Substitutions in a minibinder against dTDP-4-dehydrorhamnose 3,5-epimerase

The target is dTDP-4-dehydrorhamnose 3,5-epimerase: MTQKFEFRELEMKGAYEIIPFYATDIRGGFIKDYNIDVFNQNGIDHELKEAFYTISKKGVIRAMHFQFMKQQAKLIRCISGHVYDVIIDLRPDSPTFGKWQGFDLTGENLKTLYIPQFFGHGYLVLEDSVVSYKCSEVFYGGGDAGIIYNDPDMAIEWPFEKIGGIENLIISEKDKNLMSLKEYLEKV

The starting design is a minibinder of 87 residues: QPKRELSWREHARFSDEALARLDALEKAGDPNAEEPAQRVVDEMRGLYPLTDETQAMIDDLLAEELEQFKQRRARRRARGESDDDDQ

The predicted pose of the binder on its target:
Amino acid sequence: MTQKFEFRELEMKGAYEIIPFYATDIRGGFIKDYNIDVFNQNGIDHELKEAFYTISKKGVIRAMHFQFMKQQAKLIRCISGHVYDVIIDLRPDSPTFGKWQGFDLTGENLKTLYIPQFFGHGYLVLEDSVVSYKCSEVFYGGGDAGIIYNDPDMAIEWPFEKIGGIENLIISEKDKNLMSLKEYLEKV
Amino acid sequence: QPKRELSWREHARFSDEALARLDALEKAGDPNAEEPAQRVVDEMRGLYPLTDETQAMIDDLLAEELEQFKQRRARRRARGESDDDDQ
């Protein structure tokens, strides 16, 4: 029996929406959300160097992040809960540079994102959530960077009403002080 | 001679090249690869005439990559050297 994944390439070429293999029996379920051969056969060369989880309360935002050295491709899935996950194409020469797309990732829908290098990534937590990261490169503080979540040129439409309004937003000091998209363009 | 800064795209390419050169040494399997790894780092540290700030960023990246290279080799020796006599 073939363990089926479903891959859908996005308009931002190289990024994918993926449904992992999922099987159930009387004990519960089995989810396989990565297999190197399956990904390679679907045109994704993603070798894992680091994996980790975040555990976040409703109202948390973690956005918009990337590393400009030791650049990461990422495989992202919400294991439990509900996040609104946003990716933005930051590749300078891309025909879709500056395009963003948001996704509802939940423990139930199993939706997974493959996010290439040179993308910004972040999410707003709509229910207490555990988010899994499988990265092609390790964290490196010297290359850690980001763009402020509410940058007017990115114009991301965050569903703050789903956390009871923006006044309920929980954001780190670092993420409050990220650069603008215009500043990113001066650096890249 | 003028010192320069690197764009973030140039930093990304530099980082990719450093990783690629060190990965190639690791794949070659030379038990004495730390010396050639240090030579790679020394060579790459001097590729461009850089501002002090940009040079510090490059030096930090290269030190990180060399340390990770050394740690991976130390872990491999601990696993694969069980047959050798120890003091």

All structures and binding outcomes described here are computed rather than measured.

Provided D60→M/L61→T is present, the binder's hold on the target is predicted to loosen greatly. In helix 3 of the starting design, D60 hydrogen-bonds to target Y140, while L61 lies against target M69, K70 and Y140. The candidate cannot be placed reliably on the target. Methionine gives up the carboxylate and threonine is shorter and more polar than leucine, so either could be responsible. The starting sequence remains the working design.

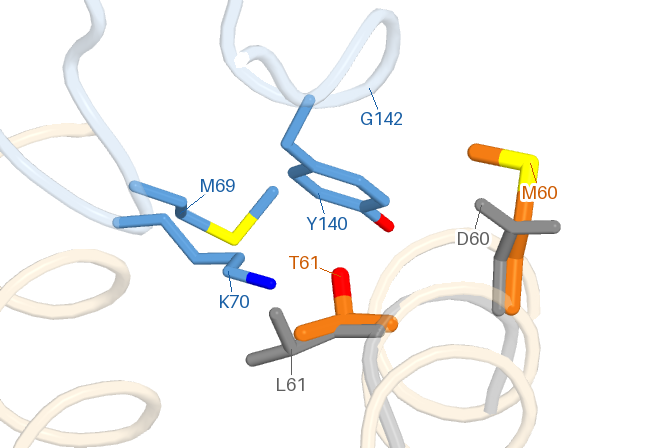
D60→M/L61→T laid onto the starting design's pose, with old side chains gray, new ones orange and target M69, K70, Y140 and G142 blue. The close-ups each come from a single predicted structure, whose polar contacts are dashed; the text follows the consensus of the predictions, so the two can differ.

With E64→F, predicted affinity for the target improves. The glutamate in helix 3 touches only target Y140, whereas phenylalanine also reaches K70 and V138. An aromatic ring probably suits this patch of tyrosine, valine and the aliphatic stem of lysine better than a charged group does. This candidate becomes the working design.

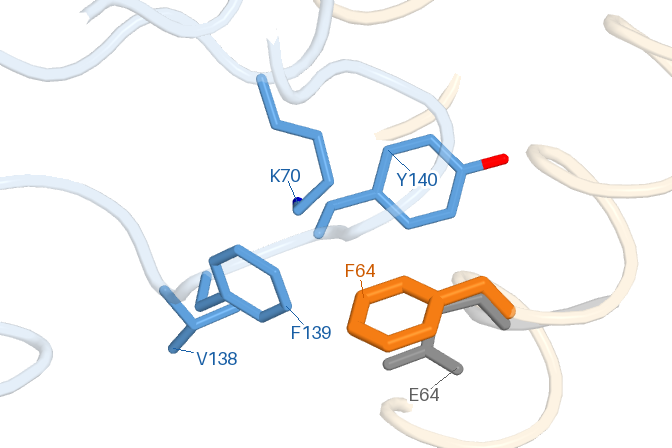
E64→F beside target K70, V138, F139 and Y140.

Modelling S7→A/F64→P suggests far poorer binding, and the pair is set aside. Binder S7, in a loop, hydrogen-bonds to the backbone of target V188 in the working design, but the candidate has no dependable bound structure. Alanine lacks the serine hydroxyl, while proline removes the aromatic ring and is likely to distort helix 3. The two effects cannot be separated.

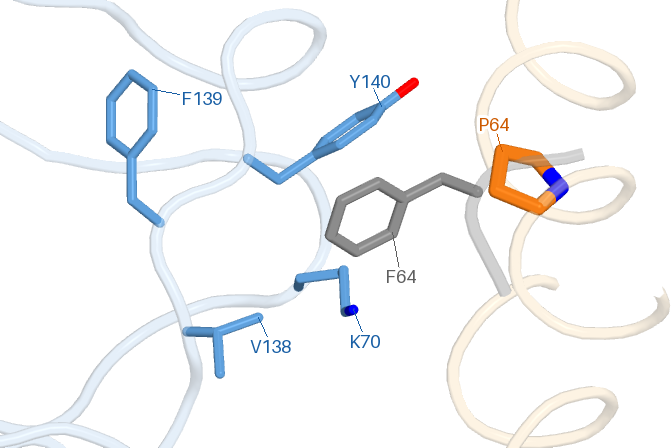
F64→P with target K70, V138, F139 and Y140.

The W8→L variant is predicted to bind the target better. In helix 1, tryptophan contacts target F66, F68, A145, M179, Y184 and K187. Leucine gives up A145 and M179, adds V188 and retains the rest, including a backbone hydrogen bond with K187. Elsewhere, binder D16 gains a hydrogen bond to target Q71. The smaller hydrophobic side chain may let the helix settle more favorably, and it joins F64 in the working design.

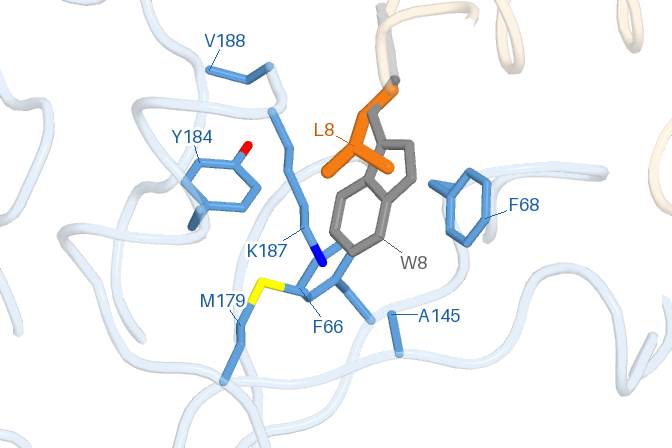
W8→L among target F66, F68, A145, M179, Y184, K187 and V188.

When L8→Y is present, the hold on the target is expected to loosen. Tyrosine preserves the contacts of leucine and also reaches target M179, as tryptophan does. Both aromatic residues thus extend further yet rank below leucine, which suggests that a compact aliphatic shape matters more here than reach. L8 is retained.

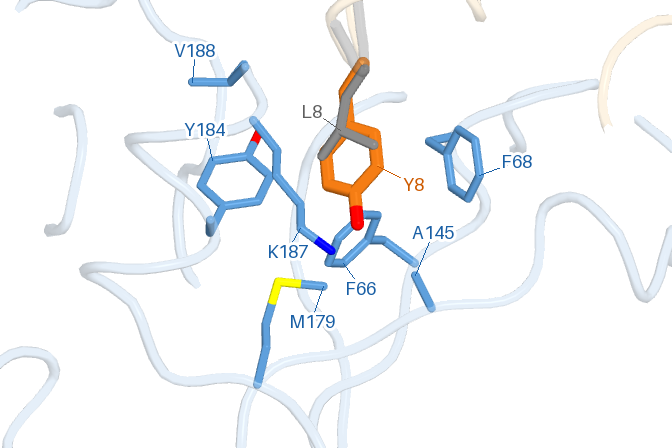
L8→Y among target F66, F68, M179, Y184, K187 and V188.

For A12→I/D60→A, computed affinity worsens sharply. Binder A12, in helix 1, sits against target Q71 and F118, and no trustworthy complex emerges for the candidate. Branched isoleucine may crowd that site, while alanine at position 60 cannot make the side-chain hydrogen bond to target Y140. Either could contribute, and neither is kept.

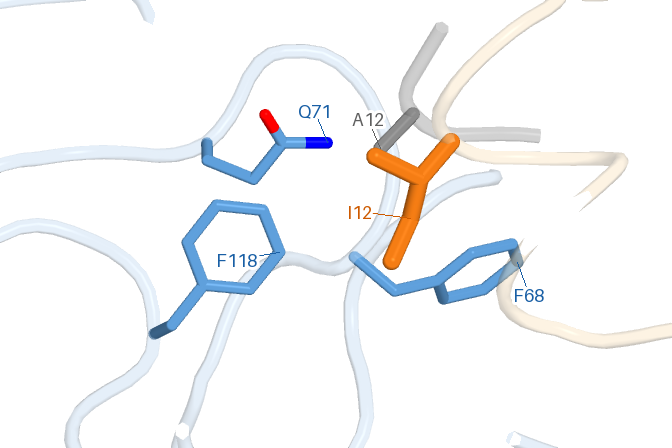
A12→I near target F68, Q71 and F118.

Evaluating H11→V points to much poorer predicted binding. Histidine and valine at this helix 1 position both touch target F68 and M69, so the contacts do not explain the loss. The flat imidazole may cover those residues better, or the β-branched valine may be less suited to the helix. H11 stays.

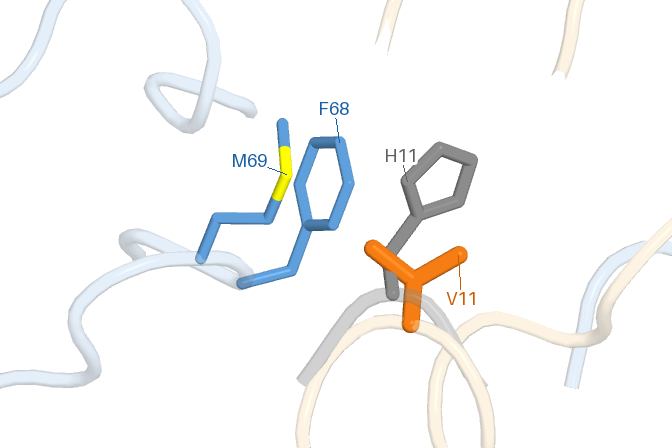
H11→V beside target F68 and M69.

The A12→L variant is expected to bind far worse and is not adopted. Where alanine fits against target Q71 and F118, leucine leaves the binder without a well-defined position. Because this substitution stands alone, it supports the inference that there is little room between helix 1 and the target at this point.

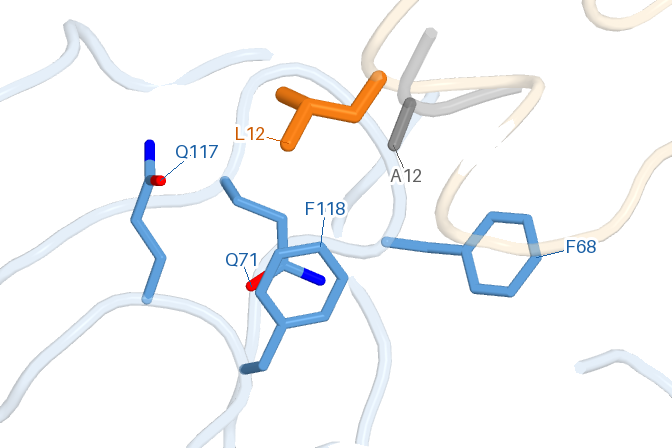
A12→L with target F68, Q71, Q117 and F118.

With D16→Q in place, the modelled hold on the target loosens. Glutamine maintains the hydrogen bond from helix 1 to target Q71 and adds packing against it, so no lost contact accounts for the result. The negative charge or shorter reach of aspartate may matter. The working design keeps D16.

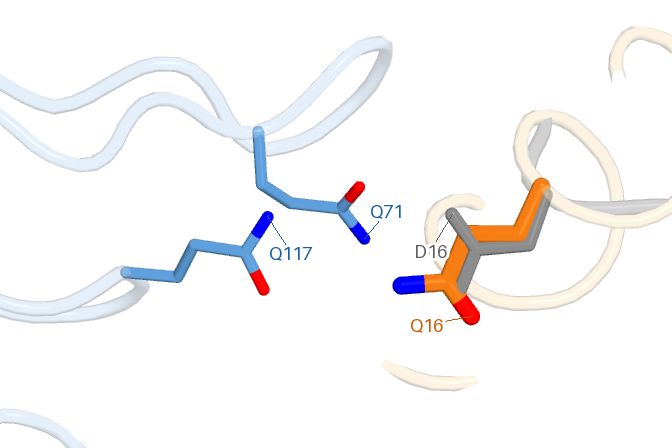
D16→Q near target Q71 and Q117.

For L61→G/F64→L, predicted affinity falls steeply. Together, binder L61 and F64 cover target M69, K70, V138 and Y140, and the candidate yields no convincing bound arrangement. Glycine removes a side chain and tends to destabilize helices, while leucine replaces the broad ring at position 64. The pair probably erodes the hydrophobic face of helix 3, and it is discarded.

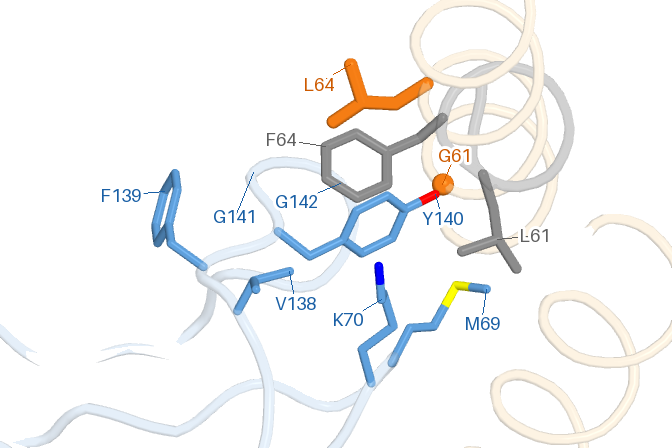
L61→G/F64→L facing target M69, K70, V138, F139 and Y140.

Modelling S7→Y/L61→A indicates much weaker binding. In the working design, S7 only grazes target K187 and V188, whereas L61 lies against M69, K70 and Y140. The candidate's placement is uncertain. Added bulk in the loop and reduced hydrophobic surface on helix 3 are both plausible causes, and neither substitution goes forward.

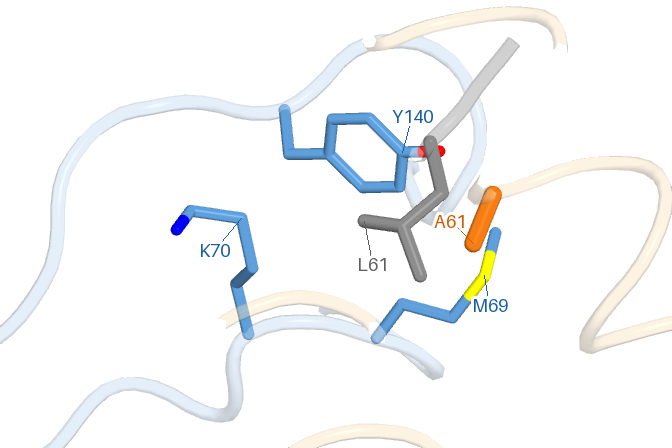
L61→A beside target M69, K70 and Y140.

The S7→W variant is computed to bind far worse. Although serine makes only marginal contact with target K187 and V188, replacing it alone is enough to leave no reliable complex. Tryptophan may be too large, or serine may help shape the loop leading into helix 1. A lightly contacting position is not necessarily free to vary, and S7 remains.

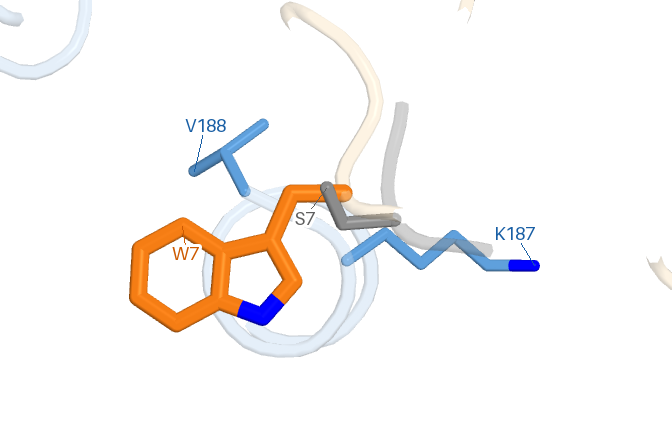
S7→W near target K187 and V188.

Provided R9→L/D16→E is present, the hold on the target is predicted to stay about the same. In helix 1, R9 touches target P92 and V188 and forms a salt bridge with D93. Leucine keeps that packing and exchanges the salt bridge for contact with F118. Glutamate at position 16 preserves both the charge and the hydrogen bond to target Q71. The substitutions may each be neutral or may offset one another, and the working design is unchanged.

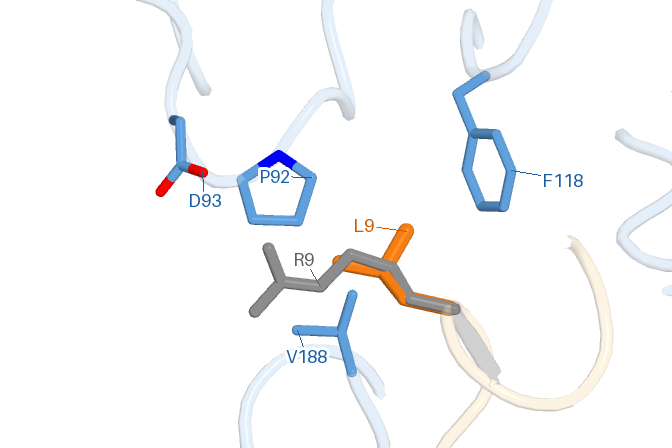
R9→L with target P92, D93, F118 and V188.

With A12→F, computed affinity worsens greatly. Phenylalanine still touches target Q71 and F118 and extends to Q117, but binder R9 loses contact with target V188 and binder D16 loses its hydrogen bond to Q71. The ring appears to be accommodated at the expense of its neighbors along helix 1, so alanine is kept.

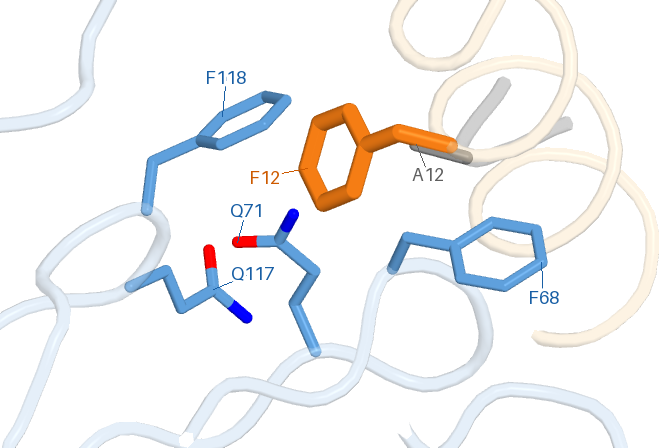
A12→F among target F68, Q71, Q117 and F118.

Modelling R9→L/L19→S suggests better binding. L9 again gives up the salt bridge to target D93 and lies on the nonpolar patch of P92, F118 and V188. Further along helix 1, L19 scarcely reaches target E137, whereas serine hydrogen-bonds to target K70. The neutral result for R9→L/D16→E hints that the serine contributes, but neither substitution is tested alone. Both enter the working design.

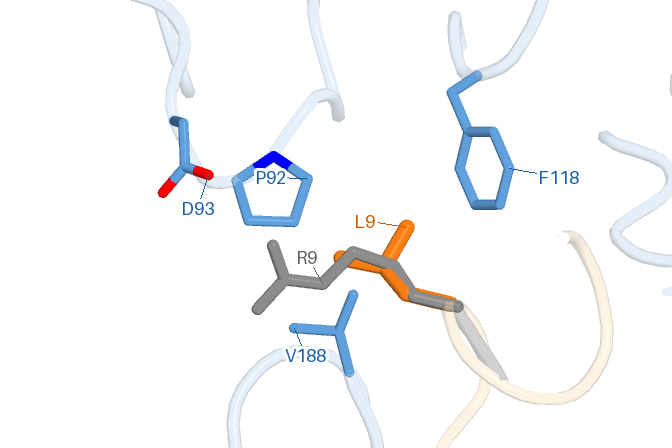
R9→L beside target P92, D93, F118 and V188.

The A12→K variant is predicted to bind much worse and is not carried forward. Lysine still contacts target Q71 and F118, but the backbone at position 12 now hydrogen-bonds to target F68 instead of Q71, and binder D16 also loses its bond to Q71. Aliphatic, aromatic and charged replacements all fare poorly here, making size the likeliest common cause.

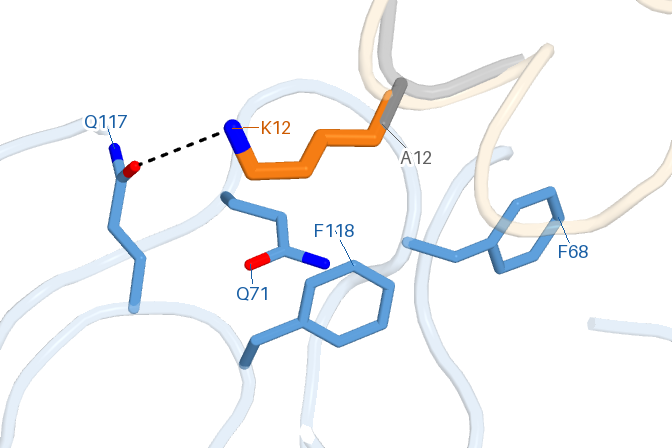
A12→K with target F68, Q71, Q117 and F118.

When S15→E is present, the hold on the target is expected to loosen greatly. Serine, in helix 1, touches target M69 and hydrogen-bonds to the backbone of K70. Glutamate keeps both interactions and adds packing and a salt bridge with K70, along with a hydrogen bond to Q71. However, binder A12 loses its packing and backbone bond with target Q71, and binder L61 loses contact with target K70. The longer side chain probably disturbs the surrounding fit by more than its new bonds repay. S15 is retained.

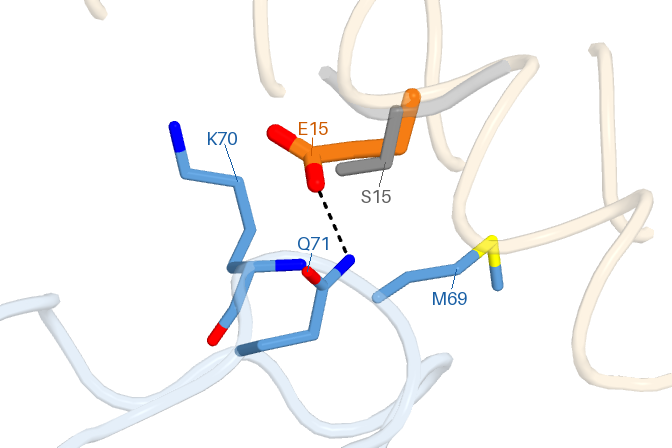
S15→E beside target M69, K70 and Q71.

The best design of the series carries W8→L/R9→L/L19→S/E64→F. Its interface is modelled with confidence, and its predicted binding is far better than that of the starting design.

Its sequence is: QPKRELSLLEHARFSDEASARLDALEKAGDPNAEEPAQRVVDEMRGLYPLTDETQAMIDDLLAFELEQFKQRRARRRARGESDDDDQ

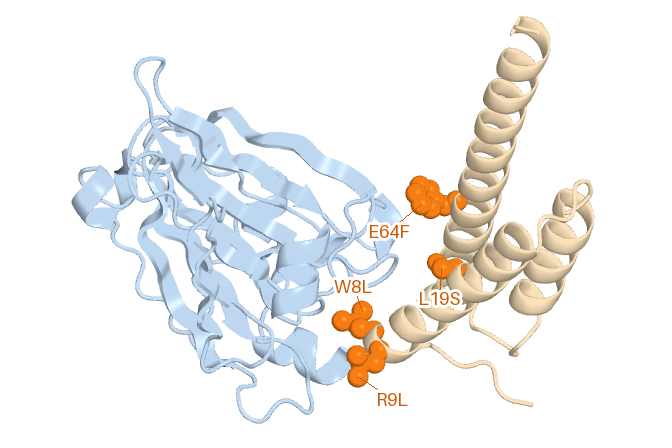
The whole final complex, with the target pale blue, the binder pale orange and the side chains that differ from the start as orange spheres.

The predictions favor a binder that meets this target with helices 1 and 3. Near the start of helix 1, they prefer leucine to tryptophan or tyrosine at position 8, against target F68, Y184, K187 and V188, and histidine to valine at position 11, against target F68 and M69. The middle of the helix calls for small residues, with A12 facing target Q71 and F118 and S15 bonding to the backbone of target K70. At position 16, aspartate is preferred to glutamine as a partner for target Q71. Binder L9 and S19 are favored as a pair, the former on target P92, F118 and V188 and the latter bonded to K70.

On helix 3, the favored face is hydrophobic at L61 and F64, which cover target M69, K70, V138 and Y140. Binder D60 adds a hydrogen bond to Y140, although the evidence for both D60 and L61 comes only from paired substitutions. Binder M57 touches target F68 and binder E65 forms a salt bridge with target K70, but neither is varied. The predictions disfavor a bulky aromatic in place of S7, larger side chains at positions 12 and 15, and combinations that strip or disrupt the face of helix 3. They also warn against adding contacts at one position when its neighbors lose theirs as a result.